Scientist: The target is a nitrogen-fixing NifU domain protein from Pseudomonadota: MPGCELRADMFNEIIVKNFSDPAFASELDEATASIEIGNPVCGDRIRVQLDVTDGLIKRARYQAWGCATSLATGNVFCACIDGKPLSVVLDTSNDDIETMLGELEPSQHHCLEMLRALFQWLKQIHAPAK

The starting nanobody is: QVQLQESGGGLVQAGGSLRLTCALSERLRSAAALGWFRQPPGKEREFVASLNPVEGSTHYTDSVKGRFTISRDNAENTLYLQMNSLKTEDTAVYYCAASFRVFLGGEEEFDYWGQGTQVTVSS

Structure prediction before any mutation:
């Protein structure tokens, strides 16, 4: 193992990519929906802002406070949903969600919990047409 | 444009039932938590029930467990409190509340409130 790098068994390639180049990490000026999800034990928080118009997620952006895995989690979520119809993203299976962050260490599993909560939140935004 | 509006309050005999309704503005479709509180005459506002759509959980204060049910109609964007087996101590102004923040496994905190609806239970 390289002596100056983080150990590979702590951060998988998905986490490293999304922490190092978090394309969706910013504020969204005129969000139509927002949520802040926190873990009171560790203090990690993810705030997601969406611009949803006519059932289309036109933009998704996030802010995160906490570890590299939390920052990466917000970026993975936003990259998954940005620019897509709500109806399409709601078809994301539980199995797909469980693999979106790659293989996680036990200390990182709270981020999977926050990711699940974000997808559950999307279901609440989606209103039946009639 | 965050608005909550209660209705359905009124006078009811002890042992009776009443359903409270909270109309939620469209911005509250994304709410992380919803709840009901009440303020009895001369007392502080107290928690009654909450619903956390993100975790799929509900919570009730001990004095209403088994008698009150919180529920939500997503299509109508409406929160309900079904109150059965009413007692005179249930007399209060009832408020609905909402939050856009959730702490997984933690207590809910509410930032937005309705104006209240009076429930009076007579013996």
């Amino acid at each position: 193992m390289p002596g100056c790098e983080l150990r590979a068994d702590m951060f998988n390639e998905i986490i490293v990519k999304n922490f190092s180049d978090p394309a969706f990490a910013s504020e969204l000026d005129e969000a139509t929906a927002s949520i802040e999800i926190g873990n009171p034990v560790c203090g990690d928080r993810i705030r997601v802002q969406l611009d949803v118009t006519d059932g289309l997620i036109k933009r998704a952006r996030y802010q995160a406070w906490g570890c590299a895995t939390s920052l990466a989690t917000g970026n993975v979520f936003c990259a998954c949903i940005d620019g897509k119809p709500l109806s399409v993203v709601l078809d994301t299976s539980n199995d797909d969600i469980e693999t979106m962050l790659g293989e996680l260490e036990p200390s990182q599993h709270h981020c999977l919990e926050m990711l699940r909560a974000l997808f559950q939140w999307l279901k609440q935004i989606h209103a039946p047409a009639k | 444009q965050v608005q909550l509006q209660e209705s359905g309050g009124g006078l009811v005999q002890a042992g009776g039932s009443l359903r409270l309704t909270c109309a939620l503005s469209e911005r509250l479709r994304s709410a992380a938590a919803l709840g009901w509180f009440r303020q009895p005459p001369g007392k502080e506002r107290e928690f009654v029930a909450s619903l956390n759509p993100v975790e799929g959980s509900t919570h009730y204060t001990d004095s209403v467990k088994g008698r009150f049910t919180i529920s939500r109609d997503n299509a109508e964007n409406t929160l309900y409190l079904q109150m059965n087996s009413l007692k005179t101590e249930d007399t209060a102004v009832y408020y609905c509340a909402a939050s856009f923040r959730v702490f997984l496994g933690g207590e809910e905190e509410f930032d937005y409130w309705g104006q209240g609806t009076q429930v009076t239970v007579s013996s």

How does it sit?

Colleague: With each chain numbered sequentially, the binder's CDR3 runs along a target strand, with backbone hydrogen bonds from F100, V102 and L104 to target E36 and G38. CDR1 lies against target A33, I35, W121 and I125, while CDR2 meets the helical residues A117, W121 and Q124. These structures and every effect on binding are computed predictions, not measurements.

Scientist: Does R101K in CDR3 hurt or help binding?

Colleague: Neither, as predicted. Arginine only grazes target E36, and lysine rests against it more fully. Both are positive, which may make them interchangeable beside this acid. The parent sequence keeps arginine.

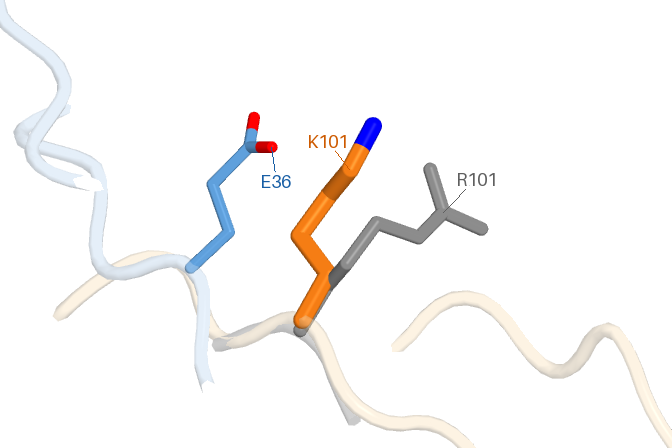
R101K beside target E36, with the old side chain gray, the new one orange and the target blue. These views use one predicted model apiece and draw its polar contacts as dashes; only those that persist from model to model count as bonds in the text.

Scientist: Does A32P with R101Y tend to improve or spoil binding?

Colleague: It is predicted to spoil it, so both edits are dropped. In CDR1, proline touches target I35 as alanine does. Tyrosine lies against target E36 and G38, while binder V102 loses target I37. Proline may strain the loop, or the positive charge may be missed, but this mutant cannot separate the two.

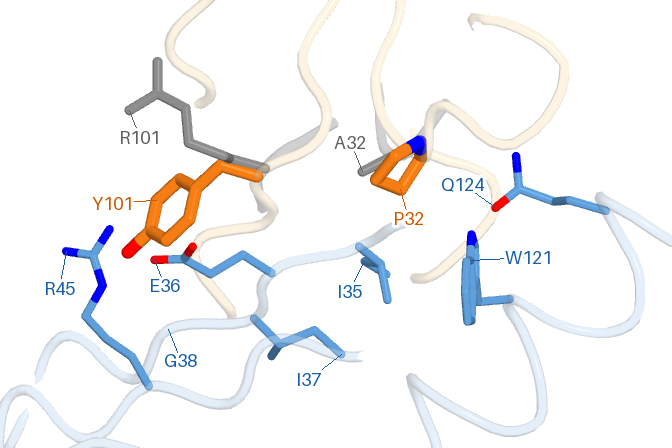
A32P and R101Y among target residues including I35, E36, I37 and G38.

Scientist: What does V54S in CDR2 do to affinity?

Colleague: It lowers predicted affinity sharply. Valine nestles against target A117 and W121, whereas the mutant cannot be placed reliably. A small polar hydroxyl probably suits that hydrophobic patch poorly, and valine stays.

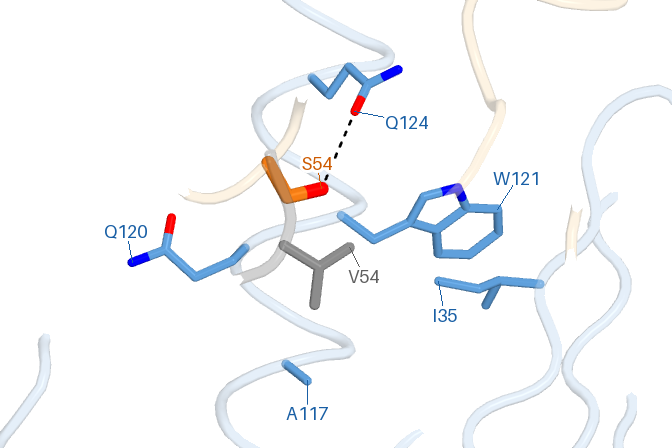
V54S with target I35, A117, Q120, W121 and Q124.

Scientist: Say whether G106R in CDR3 hurts or helps.

Colleague: Neither, by the prediction. Glycine has no lasting contact; arginine reaches target P40, but binder L104 loses target A117. The gain and loss may cancel, and the edit is not kept.

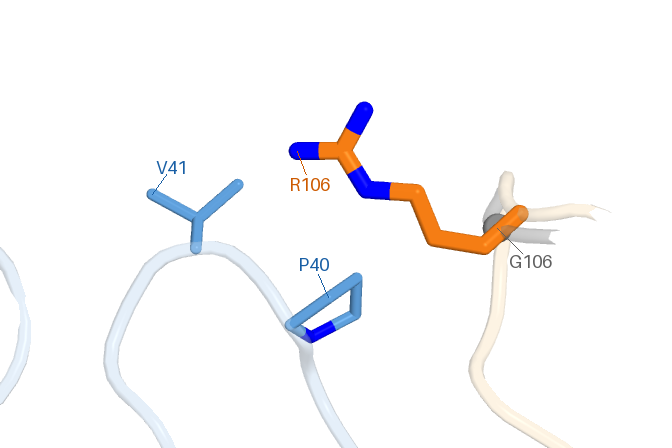
G106R near target P40 and V41.

Scientist: Would L104S with G106Q improve or spoil binding?

Colleague: It is expected to spoil it badly. In the parent sequence, L104 fits against target I37, E113, M114 and A117, while G106 has no steady partner. The mutant finds no convincing placement and is set aside. Losing leucine is the likelier cause, though the pair alone cannot show that.

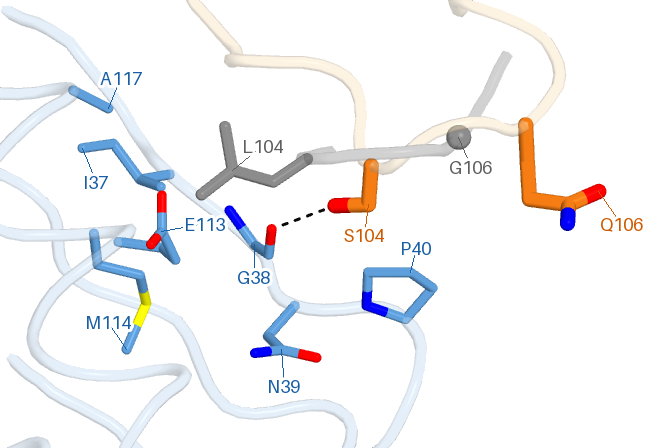
L104S and G106Q with target residues including I37, P40, M114 and A117.

Scientist: What do F103G and L104K together do to affinity?

Colleague: They lower computed affinity greatly, and neither is kept. Binder F103 normally covers target G38, but here no dependable binding arrangement emerges. Glycine may loosen CDR3, and lysine would bring a charge into leucine's largely hydrophobic site. Either could be responsible.

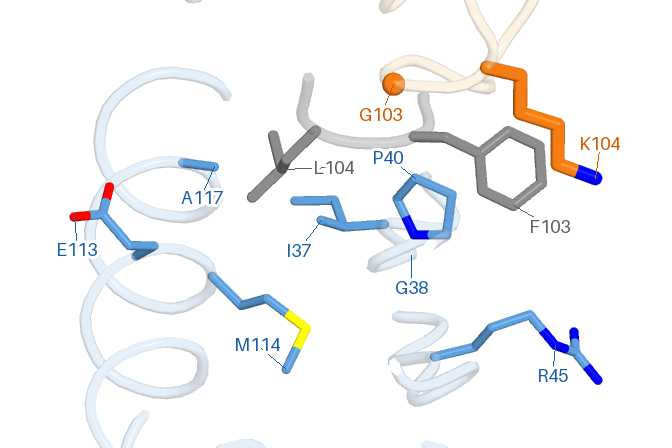
F103G and L104K, overlaid on the parent sequence's pose, with target residues including I37, G38 and M114.

Scientist: Does L104S alone hurt or help?

Colleague: It hurts predicted binding severely. Again the binder cannot be positioned with confidence, so this edit suffices without G106Q. Serine could still make the backbone bond to target G38, which suggests that leucine's side chain, bridging the target's strand and helix, is what matters. Leucine stays.

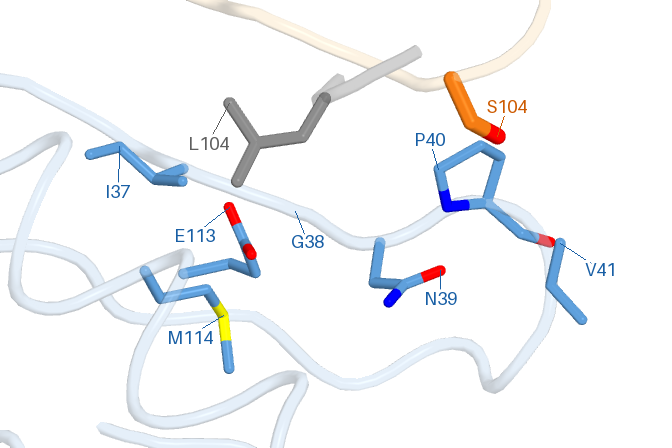
L104S, overlaid on the parent sequence's pose, with target residues including I37, G38, E113 and M114.

Scientist: Does P53Y in CDR2 tend to improve or spoil binding?

Colleague: It improves modelled binding and joins the parent sequence. Both residues lean on target Q124. Next door, binder V54 trades target W121 for I37, while binder S30 and V102 lose packing against W121 and I37, respectively. Tyrosine may offer the glutamine a broader face, or removing proline may let the loop resettle.

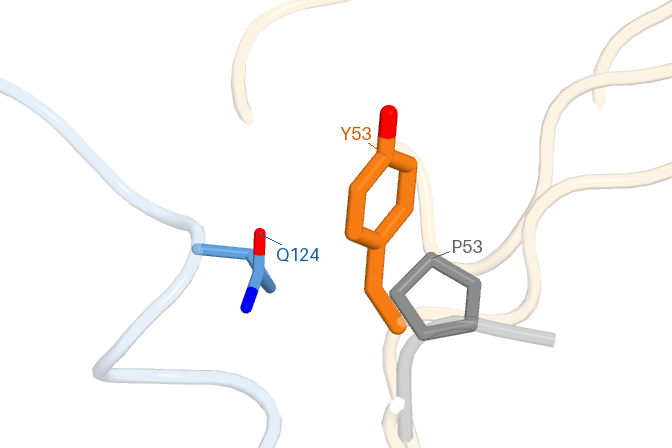
P53Y beside target Q124.

Scientist: Tell me what A32R with F100W does to affinity.

Colleague: It lowers predicted affinity steeply, so neither edit carries forward. Binder A32 sits against target I35 and F100 bonds to the backbone of target E36, but the mutant has no trustworthy fit. Both edits add bulk near the paired strands, so crowding by either is plausible.

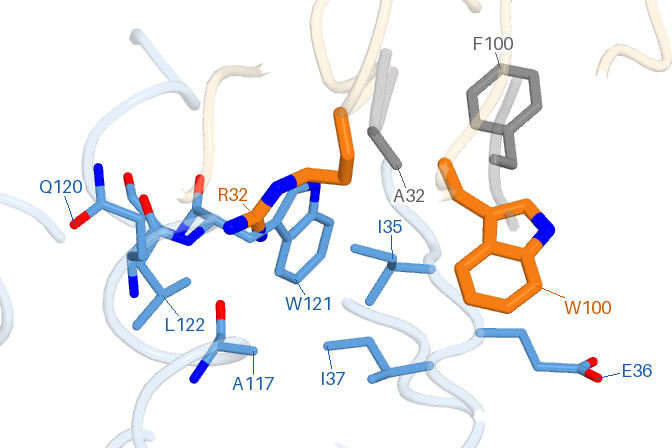
A32R and F100W, overlaid on the parent sequence's pose, with target residues including I35, E36 and W121.

Scientist: Does R27T in CDR1 hurt or help?

Colleague: Neither, as computed. Arginine merely brushes target A31, T32 and S34, and threonine makes no consistent contact. The position seems peripheral, and the parent sequence stands.

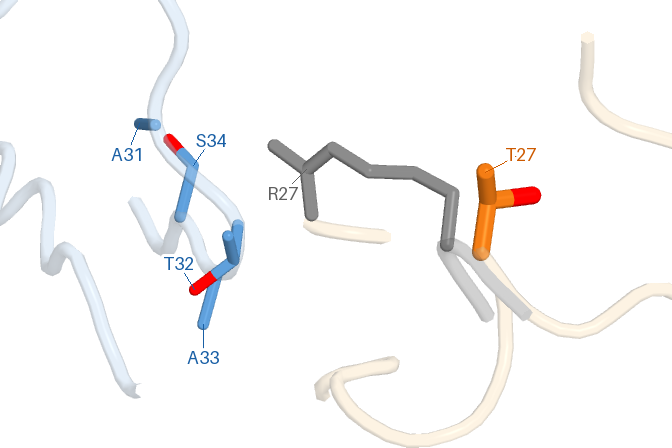
R27T near target A31, T32, A33 and S34.

Scientist: Would A32G with G56P improve or spoil binding?

Colleague: It is predicted to improve it, and both edits enter the parent sequence. Binder G32 eases away from target I35, while P56 in CDR2 settles onto target Q120, which glycine hardly reaches. Binder S30 regains its packing against target W121, and binder R101 forms a salt bridge with target E36. Extra room in CDR1 or a stiffer CDR2 could explain the gain; neither edit is tested alone.

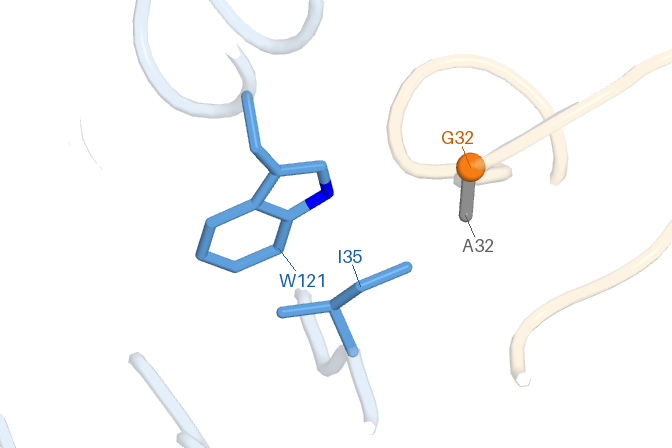
A32G with target I35 and W121.

Scientist: What does F103Y do to affinity?

Colleague: It leaves expected affinity about the same. Either ring covers target G38 and P40, so the hydroxyl apparently adds little. Binder R27 picks up target T32 and the R101 salt bridge disappears. Phenylalanine stays.

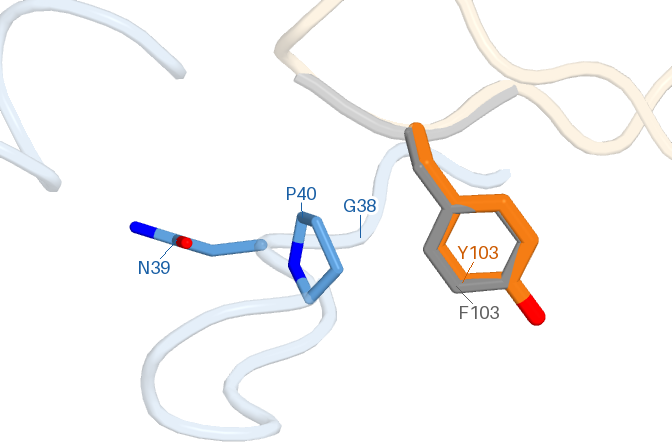
F103Y against target G38, N39 and P40.

Scientist: Say whether E107P in CDR3 hurts or helps.

Colleague: Neither, in the prediction, and it is not adopted. Neither residue holds a contact with the target. Binder L104 loses target N39 and the R101 salt bridge goes again, suggesting that the bridge contributes little.

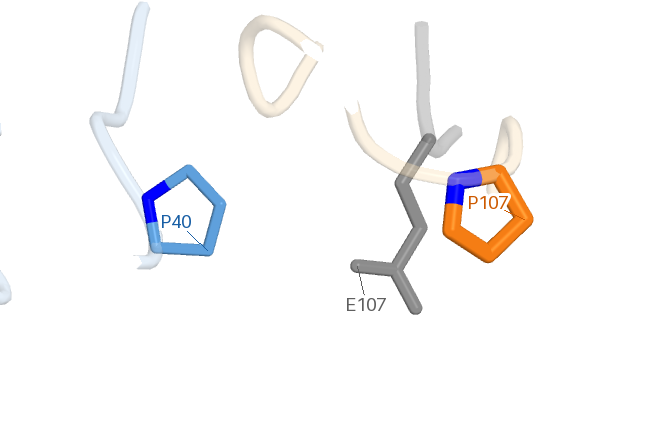
E107P with target P40.

Scientist: Does Y53W tend to improve or spoil binding?

Colleague: It spoils modelled binding, so tyrosine remains. Tryptophan still meets target Q124, but binder L104 loses target I37. The larger ring may shift the binder, though the contacts do not clearly explain the drop.

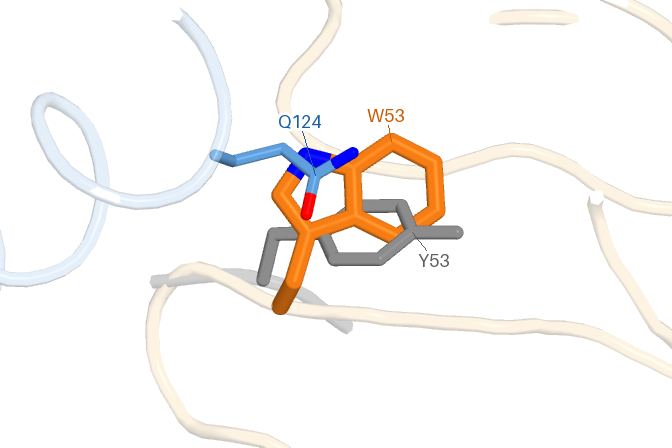
Y53W beside target Q124.

Scientist: What does E55F in CDR2 do to affinity?

Colleague: It raises predicted affinity and is kept. Glutamate has no stable partner, whereas phenylalanine rests on target A117, probably extending the hydrophobic cover over the helix. Binder V54 regains target W121, and binder L104 gains target H110 while losing I37, so that loss need not be harmful in itself.

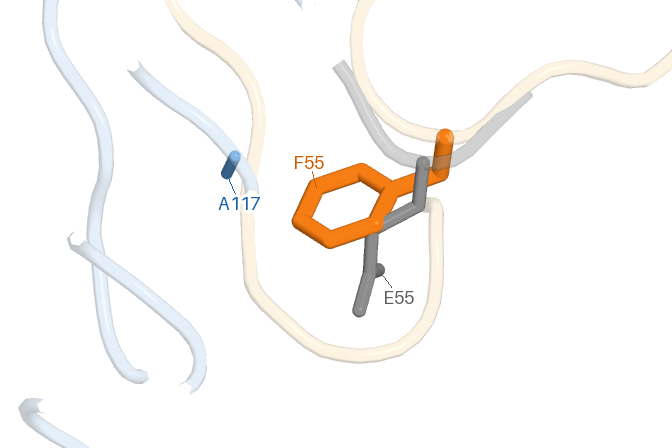
E55F beside target A117.

Scientist: Which design comes out best overall?

Colleague: The one carrying A32G, P53Y, E55F and G56P. Its interface is confidently modelled, and it is predicted to bind far better than the start.

Its sequence is: QVQLQESGGGLVQAGGSLRLTCALSERLRSAGALGWFRQPPGKEREFVASLNYVFPSTHYTDSVKGRFTISRDNAENTLYLQMNSLKTEDTAVYYCAASFRVFLGGEEEFDYWGQGTQVTVSS

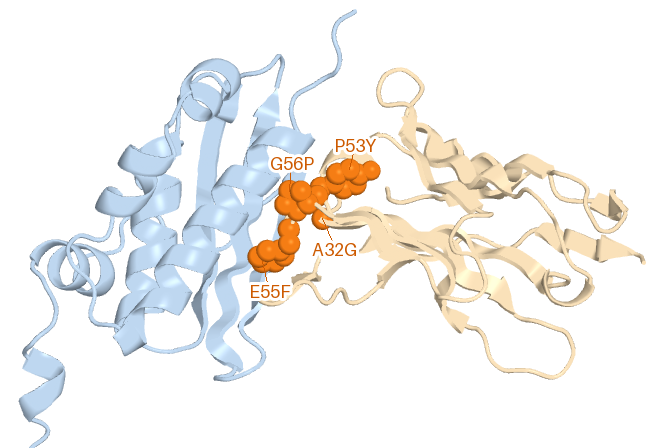
The final complex, with the target pale blue, the binder pale orange and side chains that differ from the start as orange spheres.

Scientist: What does this target want from a binder?

Colleague: The predictions favor a CDR3 that pairs its backbone with target E36 and G38, with an aromatic ring at binder position 103 and leucine at 104 reaching target E113 and M114. Arginine or lysine suits binder position 101. In CDR2 they favor packing along the helix: Y53 on target Q124, V54 and F55 around target A117, and P56 on target Q120, though the support for P56 is shared with G32.

The edits at binder positions 27, 106 and 107 offer no predicted gain. The predictions argue against polar replacements for V54 or L104 and against tryptophan at 53. Less certainly, since the edits come in pairs, they also disfavor proline at 32 with tyrosine at 101, and added bulk at 32 and 100.